Editing a nanobody against a tetratricopeptide repeat protein from Delftia acidovorans

Target sequence: MTNELFAIASEAYNRRNYRKALNLFLESANSEDADSMLMLGVIYGSGKGVEIDFKRSIEWGEKSVAAGSISAILNLGITYRTIGDLVKAKNWFEKSLDAGDVEAALHLAKIYMVRELEVEKMKKYLDIVIIGKDALEIKKTEAVELRKYLFK

Starting nanobody, numbered sequentially along the chain: QVQLVESGGGLVQAGGSLRLSCAASGNIYSIKSMGWYRQTPGSQRELVATIERVGRNYAGNTNYVDSVKGRFTISGDNAKNTVYLQMSSLKPEDTAVYYCNLLQRLGDGYDVEFYWGQGTQVTVSS

All structures and binding outcomes here are computed predictions, not measurements.

1. Q: What does Val112Met in the binder's CDR3 do? A: Predicted affinity rises sharply, and this mutant becomes the reference. Valine lies against target Tyr13, Met39 and Val42; methionine keeps Met39 and Val42 but leaves Tyr13. Its flexible chain may fit this hydrophobic patch better, though a new salt bridge from binder Arg45 to target Glu11 could also contribute.

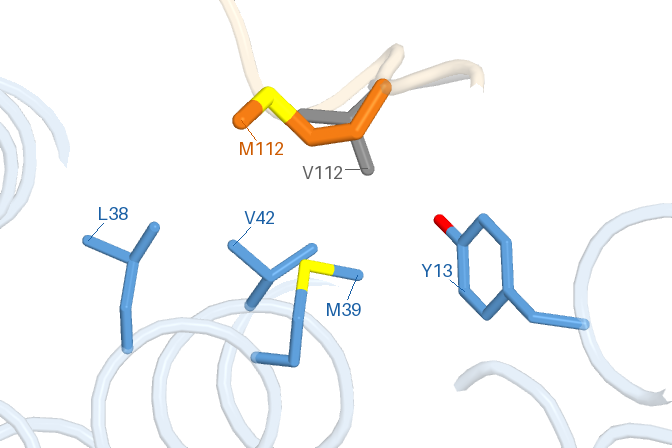
Val112Met beside target Tyr13, Leu38, Met39 and Val42, with the old side chain gray, the new one orange and target residues blue. The close-ups each come from a single predicted structure, whose polar contacts are dashed; the text goes by what most predictions agree on, which may be fewer bonds.

2. Q: How do Asn57Arg in CDR2 and Phe114Leu in CDR3 fare together? A: The mutant comes out far behind in the prediction and is dropped. Arginine replaces a hydrogen bond to target Asp134 with a salt bridge. Leucine keeps target Ser10, Tyr13 and Asn14 but loses Phe6, Phe25 and Met39. Lost hydrophobic packing is the likelier cause, although the edits are not tested separately.

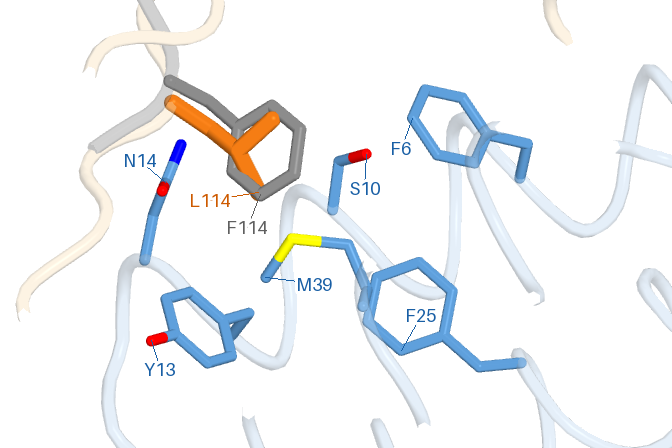
Phe114Leu with target Phe6, Ser10, Tyr13, Asn14, Phe25 and Met39.

3. Q: What about reversing a CDR3 charge with Glu113Lys? A: Computed binding goes up, and the edit is carried forward. Both side chains only graze target Asn14, so direct contacts do not explain the gain.

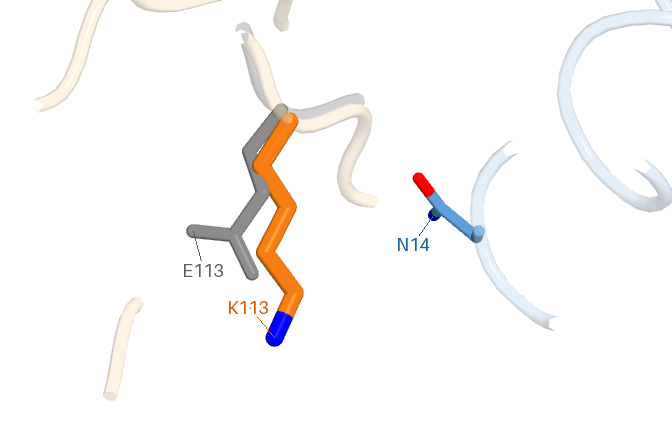
Glu113Lys near target Asn14.

4. Q: What follows from pairing Arg56Asn in CDR2 with Tyr110Leu in CDR3? A: The pair comes out ahead in the prediction, and both edits join the reference. Asparagine hydrogen-bonds to target Asp134 and removes a positive charge near target Lys140. Leucine gives up tyrosine's hydrogen bond to target Thr79 and its contacts with Val42 and Ser46, keeps Gly45 and Ile78, and adds Asn75. Less repulsion or a better fit could be responsible; neither edit can be credited alone.

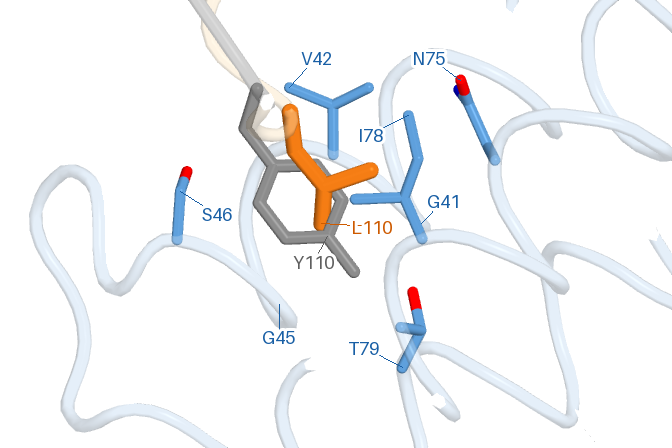
Tyr110Leu with target Gly41, Val42, Gly45, Ser46, Asn75, Ile78 and Thr79.

5. Q: What happens with Gly109Asp in CDR3? A: Predicted affinity holds about level, so the reference stands. Glycine brushes target Ile78 and Arg81, and aspartate brushes only Ile78. The new charge forms no salt bridge, and this position seems to contribute little.

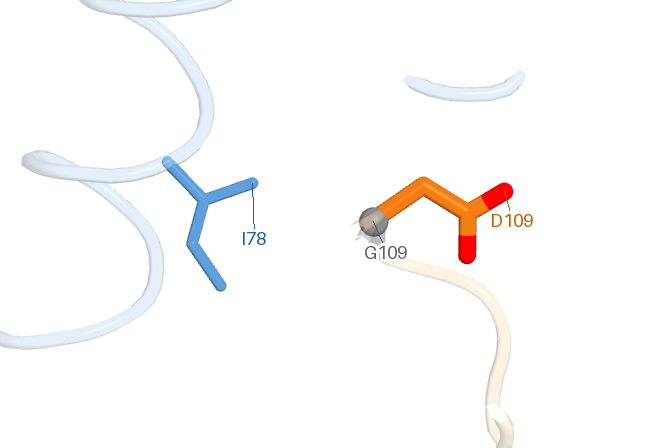
Gly109Asp near target Ile78.

6. Q: How does a larger ring, Phe114Trp, do in CDR3? A: Computed binding goes down, and phenylalanine stays. Tryptophan retains target Phe6, Ser10, Met39 and the backbone hydrogen bond to Asn14, but leaves Tyr13 and meets Asp35. The bulkier ring apparently sits differently, exchanging an aromatic neighbour for a charged one.

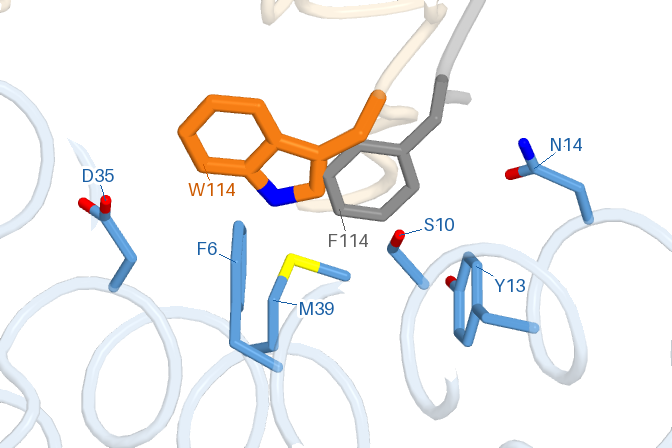
Phe114Trp with target Phe6, Ser10, Tyr13, Asn14, Asp35 and Met39.

7. Q: And a small side chain there, Phe114Val? A: Predicted affinity falls, and the edit is set aside. The backbone still bonds to target Asn14, but valine packs only against Ser10. It is probably too short to fill the space among target Phe6, Tyr13 and Met39.

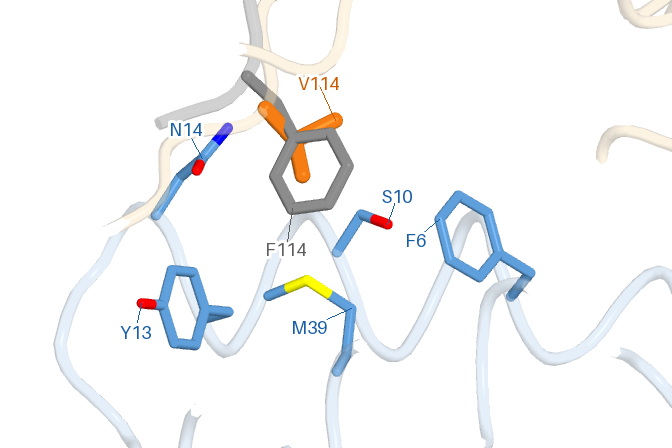
Phe114Val with target Phe6, Ser10, Tyr13, Asn14 and Met39.

8. Q: What does Gly55Asn do in CDR2? A: The mutant comes out behind in the prediction and is not kept. In the reference, glycine makes a backbone hydrogen bond with target Gly100. Asparagine loses it while contacting target Val102 and Asp134, and binder Asn56 loses a hydrogen bond to Asp134. The loop may be settling less favorably.

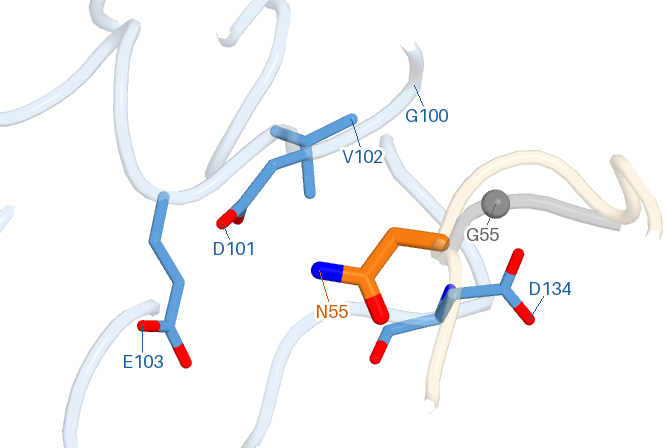
Gly55Asn with target Gly100, Asp101, Val102, Glu103 and Asp134.

9. Q: Back in CDR3, how does Phe114Ile compare? A: Computed binding goes down, leaving the reference unchanged. Like valine, isoleucine keeps target Ser10 and the backbone bond to Asn14 but misses Phe6, Tyr13 and Met39. Hydrophobicity alone seems insufficient: this site appears to suit the size and flat shape of a phenyl ring.

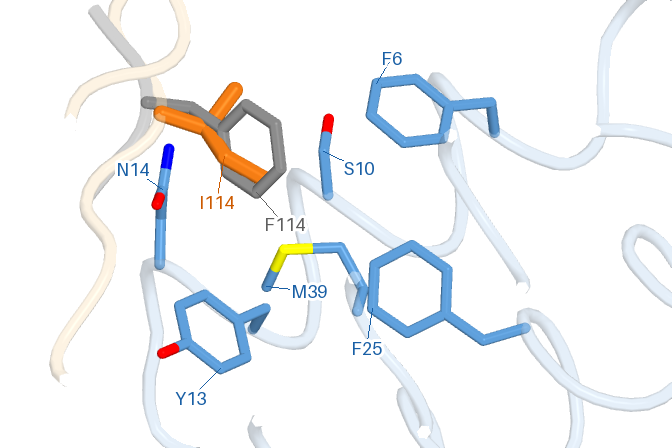
Phe114Ile with target Phe6, Ser10, Tyr13, Asn14, Phe25 and Met39.

10. Q: What comes of Gly55Met in CDR2? A: The prediction is essentially a tie, and glycine stays. Methionine preserves the backbone bond with target Gly100 and lies against Gly100, Val102 and Asp134. Binder Asn56 again loses a bond to Asp134, so that loss alone cannot explain the Gly55Asn result. A side chain seems tolerable here if the backbone pairing survives.

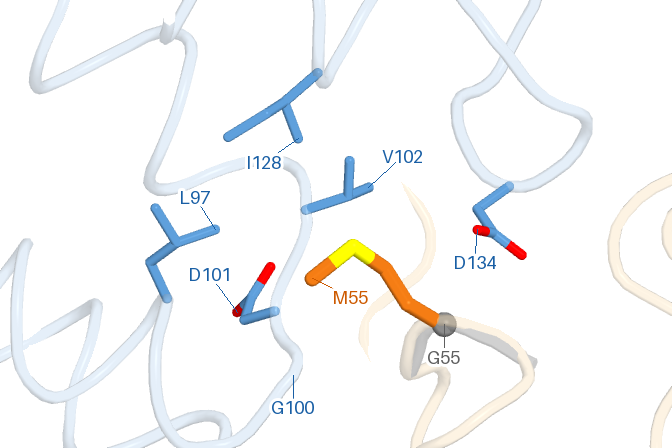
Gly55Met with target Leu97, Gly100, Asp101, Val102, Ile128 and Asp134.

11. Q: What do Ala59Gly in CDR2 and Arg105Glu in CDR3 do together? A: Predicted affinity falls steeply, and neither edit is kept. Position 59 loses only a glancing contact with target Ile70. Arginine hydrogen-bonds to target Asn75 and rests against Ile78, whereas the shorter, negative glutamate hardly reaches either. That looks like the greater loss, though glycine could also loosen CDR2.

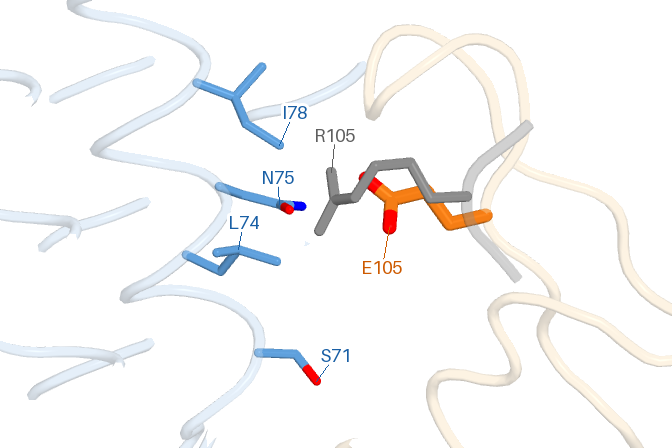
Arg105Glu with target Ser71, Leu74, Asn75 and Ile78.

12. Q: What if Arg105Glu comes with Ile31Leu in CDR1 instead? A: This mutant lands far behind in the prediction and is discarded. Glutamate again makes little contact with target Asn75 and Ile78, and leucine only skims target Leu136, which isoleucine covers. Two large drops sharing Arg105Glu point toward that edit, without isolating it.

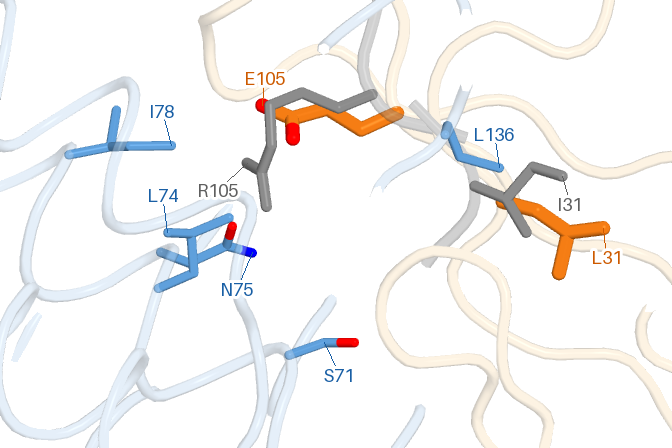
Arg105Glu and Ile31Leu with target Ser71, Leu74, Asn75, Ile78 and Leu136.

13. Q: How does Asp108Trp fare in CDR3? A: Computed binding goes down, so aspartate remains. Aspartate forms a salt bridge with target Lys110, despite lying near target Glu142. Tryptophan keeps the backbone bond to target Arg81 and contacts Leu106, His107 and Lys110, but that packing apparently cannot make up for the lost charge pair.

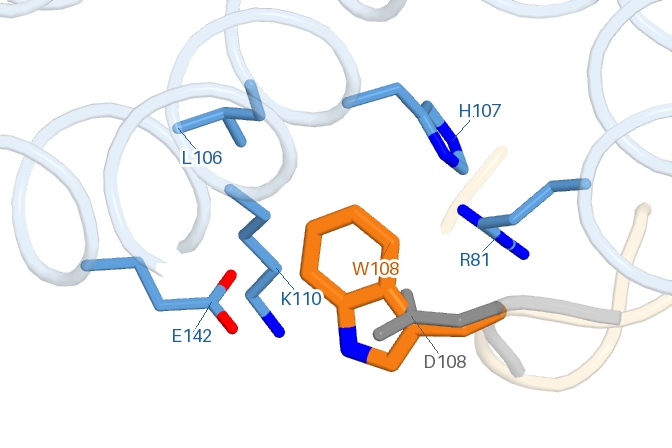
Asp108Trp with target Arg81, Leu106, His107, Lys110 and Glu142.

14. Q: What about Asp108Glu at the same position? A: Predicted affinity is about unchanged, and the reference stands. Glutamate keeps the salt bridge to target Lys110, the backbone bond to Arg81 and the proximity to Glu142, suggesting that charge matters more than length. Meanwhile binder Arg105 trades its bond to target Asn75 for a salt bridge with Glu103 and a hydrogen bond to His107, so its Asn75 bond seems replaceable.

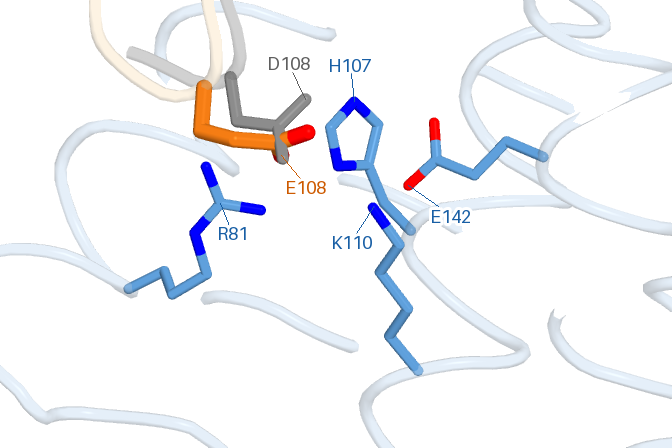
Asp108Glu with target Arg81, His107, Lys110 and Glu142.

15. Q: What does shortening an acid, Glu52Asp, do in CDR2? A: Computed binding goes down sharply, and glutamate stays. Glutamate hydrogen-bonds to target Ser69 and Ser71 and to the backbone of Ile70 and Ser71. Aspartate loses all of this and sits near the like charge of target Asp35. One carbon shorter, it probably cannot reach the network, so length seems crucial here.

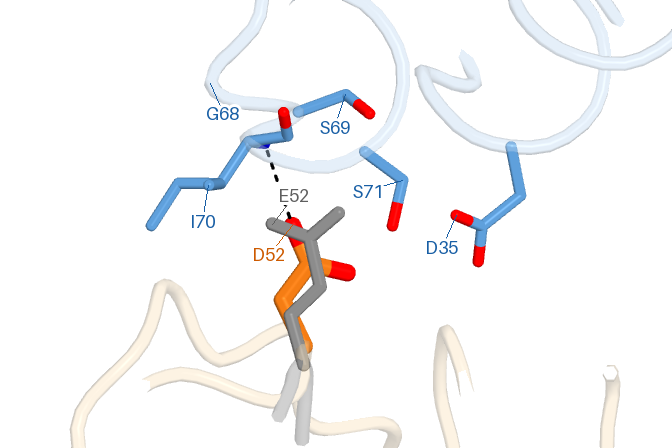
Glu52Asp with target Asp35, Gly68, Ser69, Ile70 and Ser71.

The best design overall is the fourth mutant, carrying Arg56Asn, Tyr110Leu, Val112Met and Glu113Lys. It comes out far ahead of the start in the prediction, with a confidently modelled interface.

Final sequence: QVQLVESGGGLVQAGGSLRLSCAASGNIYSIKSMGWYRQTPGSQRELVATIERVGNNYAGNTNYVDSVKGRFTISGDNAKNTVYLQMSSLKPEDTAVYYCNLLQRLGDGLDMKFYWGQGTQVTVSS

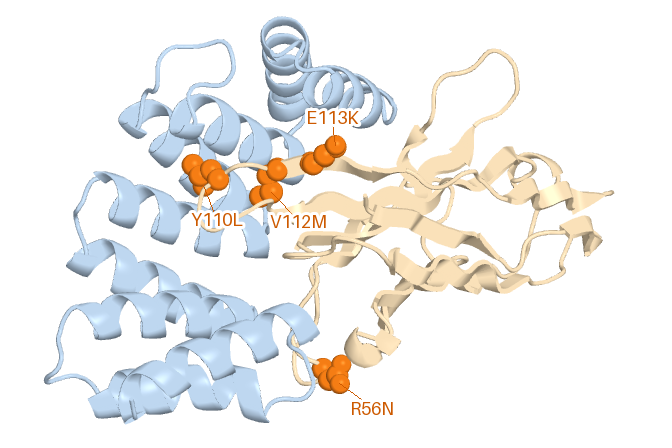
The final complex, with the target pale blue, the binder pale orange and side chains that differ from the start as orange spheres.

What does this target want from a binder? On its hydrophobic helical face, the predictions favor binder Phe114 against target Phe6, Tyr13 and Met39, and binder Met112 against target Met39 and Val42. Among polar contacts, they favor binder Glu52 reaching target Ser69 to Ser71, either acid at binder position 108 facing target Lys110, and probably binder Arg105 near target Asn75 and Ile78. Binder Lys113 is favored for reasons the contacts leave open, while binder Asn56 and Leu110 are supported only as a pair.

The predictions disfavor smaller aliphatic side chains or tryptophan at binder position 114, aspartate at 52, asparagine at 55, tryptophan at 108 and, probably, glutamate at 105. Extra contacts alone, as with methionine at 55, need not raise predicted affinity.